Engineer: The target is the transcription antitermination protein RfaH from Eubacteriales.

Target sequence: MNWYILFVFSNRAKKIRDLLISNNIESFIPLYEYYHRSTKSLQLKPLFPNYLFVKTRMEIGEFYDFLRTLSEKSNSLIKLLDKPDVSALKQTEIQMLEHLMDPTYIVRMSIAYLENRKAIIVKGPLKFFQDNIVKVDKHDRVAYLDLVFMEHRIKLGLQLIRRE

Starting nanobody, numbered sequentially along the chain: EVQLQASGGGLVQAGGSLRLSCAASGSILDYNVMAWYRQSPGKERELVAKSNGGATSYADSVKGRFTISNDAAKNTVDLQMNSLKPEDTAVYYCNAIVLINEGGEDVIIEVWGQGTQVTVSS

Analyst: Every structure and outcome here is a model's prediction, not an experimental finding.

Engineer: The first trial changes I to E at position 108, in the binder's CDR3. What happens?

Analyst: Predicted affinity decreases, so the starting design remains the running best. Isoleucine rests against target L31 and L44. Glutamate keeps the L44 packing and backbone hydrogen bond and adds a salt bridge to target K14, but loses L31. In this setting, the charge pair apparently does not repay the lost packing.

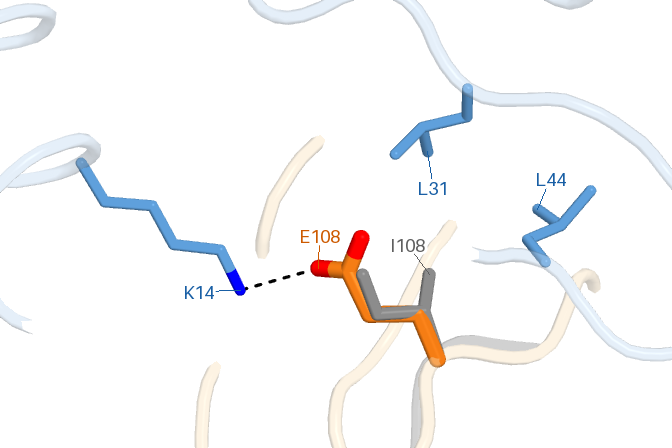
I to E at position 108, with the old side chain gray, the new one orange and target K14, L31 and L44 blue. Only one of the repeated predictions is pictured each time, with dashes for its possible hydrogen bonds; the description keeps to bonds found in a majority of the models.

Engineer: What about G to I at position 53, in CDR2, with I to L at position 108?

Analyst: The score is about level, and neither edit is kept. Leucine reproduces isoleucine's contacts with target L31 and L44, as a similar hydrophobic side chain might. Position 53 still only grazes the target, although binder A55 now meets target I21.

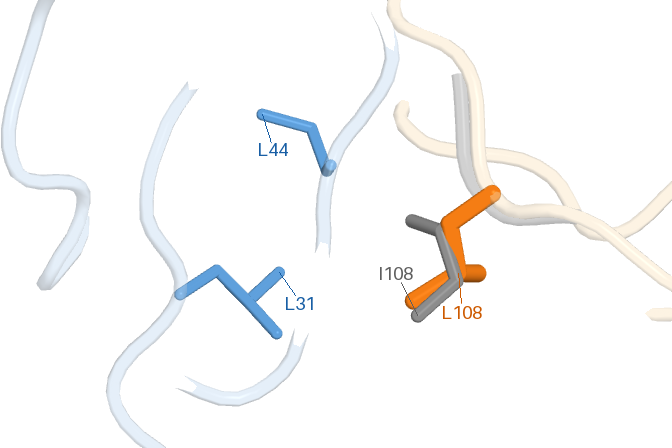
I to L at position 108, beside target L31 and L44.

Engineer: And V to I at position 33, in CDR1, with G to N at position 103, in CDR3?

Analyst: Predicted affinity increases greatly, making this the running best. Valine has no lasting target contact, whereas isoleucine, one carbon larger, lies against target T104 and Y105. Binder position 103 makes no steady contact either way. The added packing is the likelier explanation, but the two edits are not tested separately.

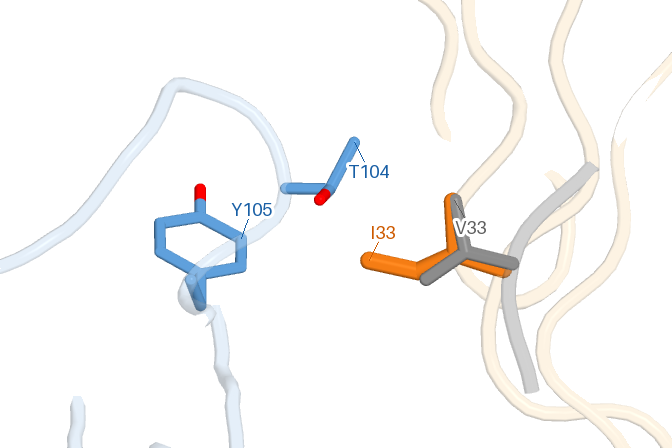
V to I at position 33, with target T104 and Y105.

Engineer: How does that design respond to G to A at position 53 and I to L at position 97, in CDR3?

Analyst: It becomes far inferior by the score, and both edits are dropped. Alanine gains contact with D18 and I21 on a target helix, but leucine holds only target I106, where isoleucine also reaches L44. Binder I33 loses target Y105, and binder N52 loses its hydrogen bond to target R17. Either edit could be disturbing the surrounding fit.

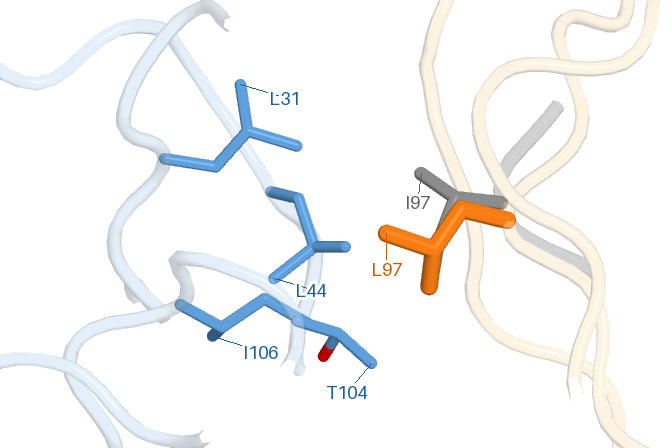
I to L at position 97, among target L31, L44, T104 and I106.

Engineer: Suppose the edits are G to L at position 53 and I to F at position 97?

Analyst: Predicted affinity decreases sharply, leaving the running best unchanged. Leucine meets target D18 and I21, phenylalanine retains target L44 and I106, and binder Y31 gains target K14 and L31. However, binder N52 loses its hydrogen bonds to target R17 and the S27 backbone, and binder I33 loses target Y105. Extra packing seems a poor exchange for these.

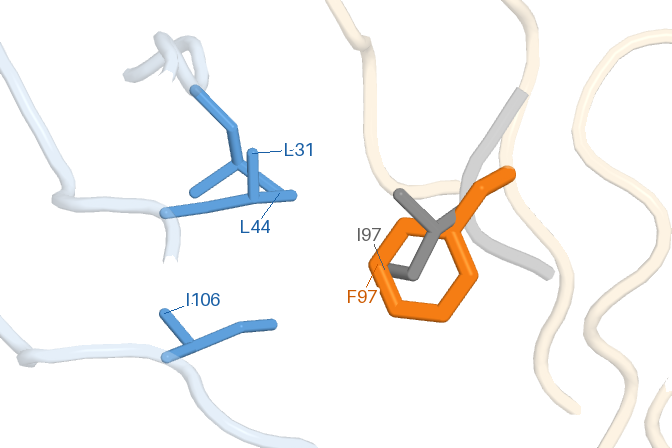
I to F at position 97, with target L31, L44 and I106.

Engineer: What comes of I to V at position 33 plus E to K at position 110, in CDR3?

Analyst: The pair is far inferior by the score and is discarded. Valine still touches target T104 and Y105. Glutamate forms a salt bridge with target R108, despite lying near target E33. Lysine instead pairs with target D102 and touches I106, but brings positive charge close to R108. That repulsion plausibly hurts, though the valine may contribute.

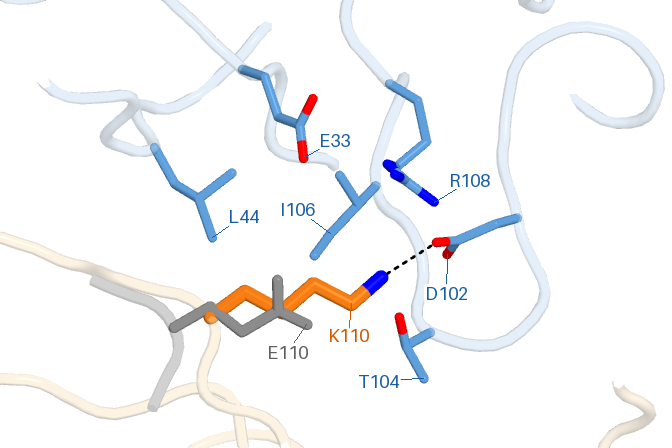
E to K at position 110, with target residues including E33, D102, I106 and R108.

Engineer: Within CDR1, what about D to S at position 30 and I to P at position 33?

Analyst: There is a large decrease in predicted affinity, so neither stays. Aspartate's packing and salt bridge with target K14 give way to a backbone hydrogen bond with target R17. Proline retains target T104 and Y105, but the binder shifts, bringing its Y31 against target K14, R17 and I29. The lost charge or proline's constrained backbone could be responsible.

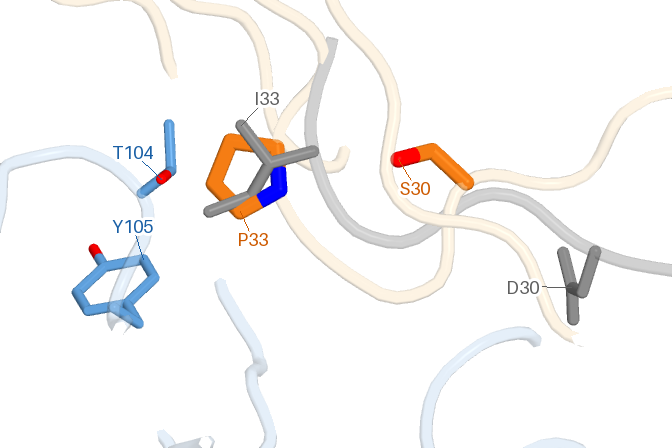
I to P at position 33 and D to S at position 30, with target T104 and Y105 and the old binder overlaid on the new pose.

Engineer: And I to V at position 33 alongside I to Y at position 109, in CDR3?

Analyst: By the score, this is far inferior to the running best, which stands. Valine keeps target T104 but loses Y105. Position 109 only brushes the target before and after, while binder I108 gains target P46. These modest changes do not readily explain so large a drop.

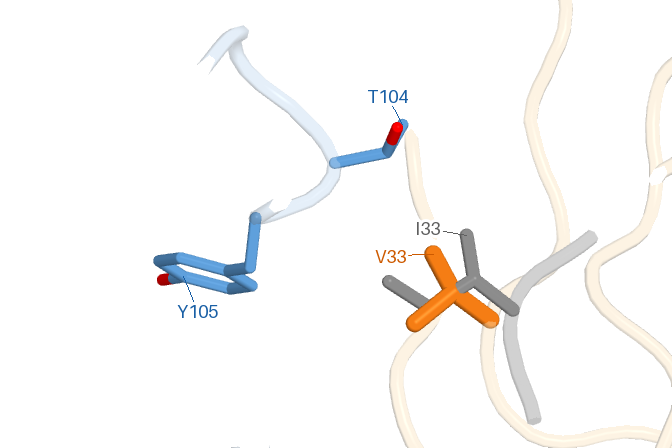
I to V at position 33, beside target T104 and Y105.

Engineer: What does A to I at position 55, in CDR2, do alone?

Analyst: Predicted affinity increases, and the edit joins the running best. Alanine scarcely reaches target I21. Isoleucine settles against it and against N24 and E26 in the adjoining loop. The gain belongs to this single edit, probably because a larger hydrophobic side chain covers surface that alanine leaves open.

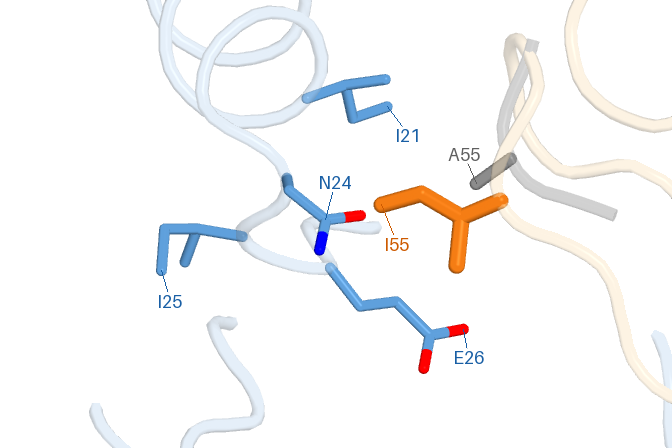
A to I at position 55, with target I21, N24, I25 and E26.

Engineer: In CDR3, how do L to K at position 99 and V to T at position 107 fare?

Analyst: Predicted affinity is essentially unchanged, and neither is carried forward. Position 99 has no persistent target contact with either residue. Threonine gives up valine's contact with target Q43, which suggests that this contact matters little here.

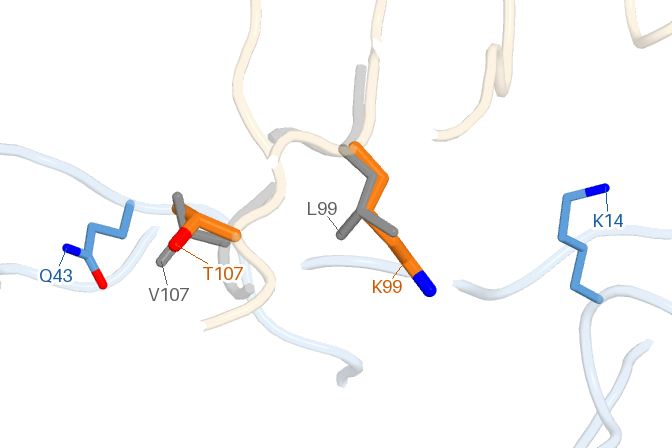
V to T at position 107 and L to K at position 99, with target K14 and Q43.

Engineer: What follows from N to G at position 52 and I to T at position 55, both in CDR2?

Analyst: Predicted affinity decreases steeply, so both are rejected. Glycine has no side chain to replace asparagine's hydrogen bonds to target R17 and S27. Threonine keeps target E26 but loses I21 and N24. Binder D30 gains a salt bridge to target R17, and binder G53 a backbone hydrogen bond to target S27, apparently without making up the difference.

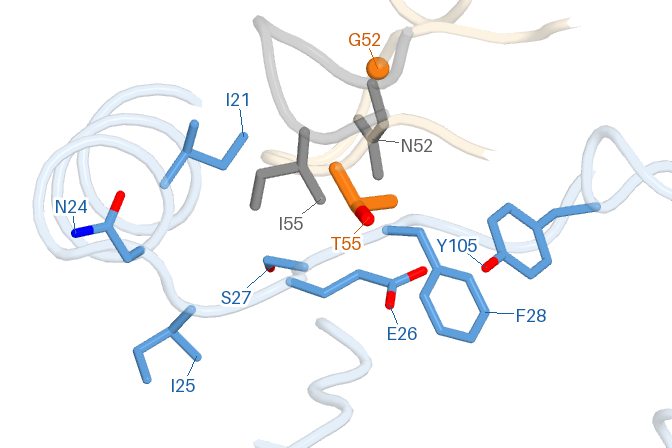
I to T at position 55 and N to G at position 52, with target residues including I21, N24, E26 and S27.

Engineer: What about I to E at position 108 together with I to T at position 109?

Analyst: This design is superior by the score and becomes the running best. Glutamate forms a salt bridge with target K14 while lying against L31, L44 and P46, though the backbone hydrogen bond to L44 goes. Position 109 still just skims target L44. Binder D30 lets go of target K14 but also escapes the like charge of target D18. Binder Y31 and L99 gain backbone hydrogen bonds to target R17 and K14 respectively, and binder I97 gains target T104.

Unlike in the first trial, glutamate gets its salt bridge without sacrificing target L31. The threonine, the edits kept since then, or both may account for the different outcome.

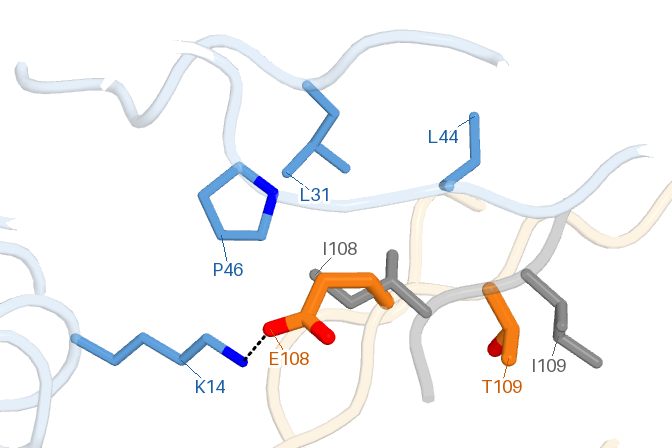
I to E at position 108 and I to T at position 109, with target K14, L31, L44 and P46.

Engineer: From there, what does I to F at position 97 do by itself?

Analyst: It brings a large decrease in predicted affinity, so isoleucine stays. Phenylalanine keeps target I106 but trades T104 for L44, and binder E108 loses target L31. The aromatic ring probably fits this space poorly, despite being hydrophobic too.

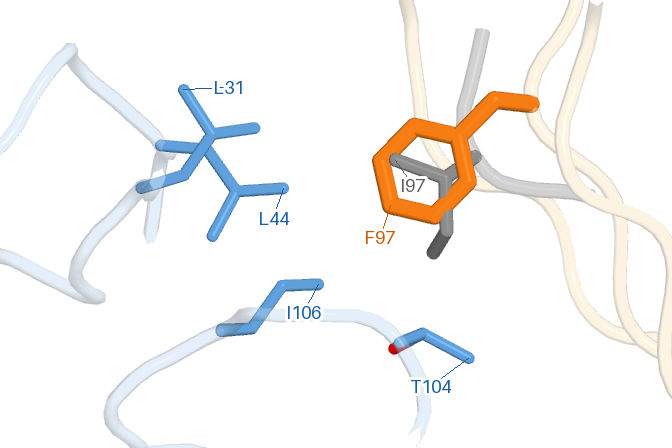
I to F at position 97, among target L31, L44, T104 and I106.

Engineer: And E to R at position 108?

Analyst: Arginine is inferior by the score, and glutamate is retained. The salt bridge to target K14 disappears along with the L44 and P46 contacts, leaving only L31. Binder Y31 and L99 also lose their backbone hydrogen bonds to the target. A positive side chain likely suits the neighborhood of that lysine less well.

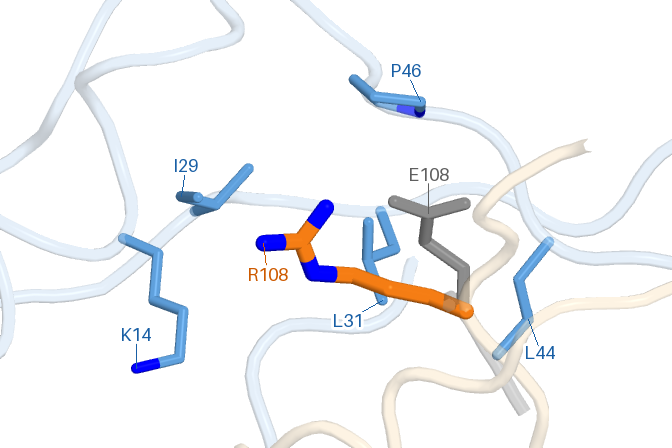
E to R at position 108, with target K14, I29, L31, L44 and P46.

Engineer: How about I to A at position 55 with N to G at position 103?

Analyst: Predicted affinity decreases greatly, and the running best holds. Alanine touches only target I21, where isoleucine also covers N24, I25 and E26. The binder repositions: its N32 gains target K14 and R17, while its I97 loses target T104 and its L99 loses target K14. This agrees with the earlier benefit of isoleucine, though position 103, still without steady contact, could affect the loop's shape.

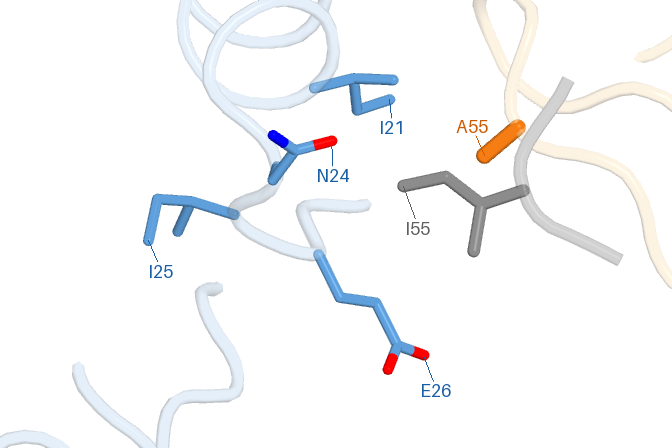
I to A at position 55, beside target I21, N24, I25 and E26.

Engineer: What is the effect of N to D at position 52 with G to L at position 53?

Analyst: The result is far inferior by the score, and neither edit is adopted. Aspartate forms a salt bridge with target R17 but loses the hydrogen bond to the S27 backbone, perhaps because it lacks asparagine's donor group. Leucine meets target D18 and I21. Meanwhile, binder I33 loses target T104 and Y105, and binder K50 loses its hydrogen bond to that tyrosine. The local gains may come at the expense of this other patch.

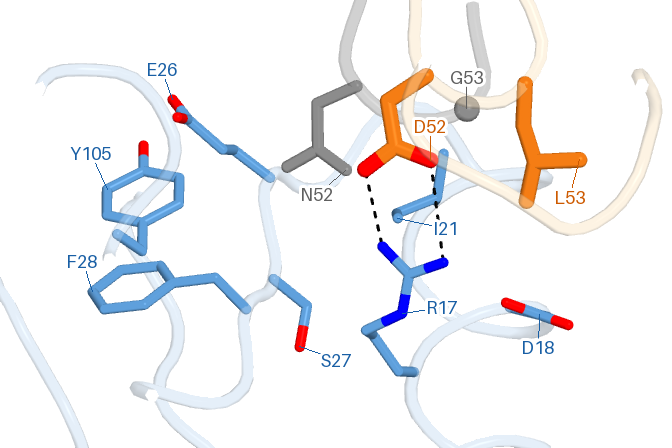
N to D at position 52 and G to L at position 53, with target residues including R17, D18, I21, S27 and Y105.

Engineer: Which design is best overall?

Analyst: The one from the twelfth trial, far superior to the start by the score and with a confidently predicted interface. It carries V to I at position 33, A to I at position 55, G to N at position 103, I to E at position 108 and I to T at position 109.

Final sequence: EVQLQASGGGLVQAGGSLRLSCAASGSILDYNIMAWYRQSPGKERELVAKSNGGITSYADSVKGRFTISNDAAKNTVDLQMNSLKPEDTAVYYCNAIVLINENGEDVETEVWGQGTQVTVSS

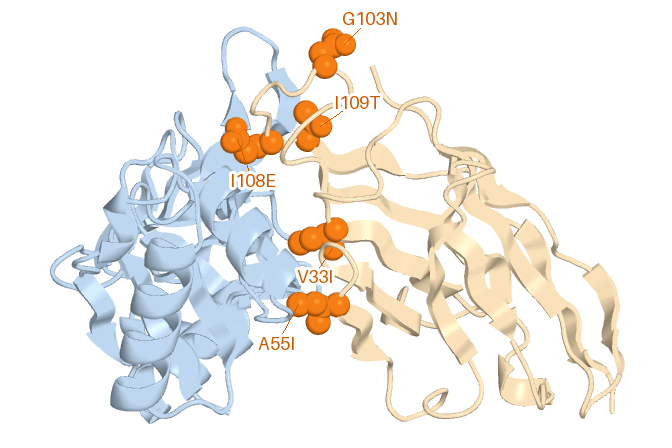
The whole final complex, with the target pale blue, the binder pale orange and side chains that differ from the start as orange spheres.

Engineer: What does this target want from a binder?

Analyst: The predictions favor isoleucine at three binder positions: 55 against target I21 and the N24 to E26 loop, 97 against target T104 and I106, and 33 against target T104 and Y105. Single edits support the first two, while the third rests on paired edits.

They also favor matched polar partners. Binder N52 hydrogen-bonds to target R17 and S27, and binder E110 pairs with target R108. Binder K50, never varied, bonds to target P103 and Y105. Glutamate at binder position 108 pairs with target K14, but is favored only in the setting where it also keeps target L31.

The predictions disfavor phenylalanine at binder position 97 and arginine at 108. Less certainly, because the edits come in pairs, they disfavor replacing N52, leucine at 97, proline or valine at 33, and lysine at 110. Enlarging binder G53 never accompanies a gain, and new contacts generally seem not to help when established ones are lost in exchange.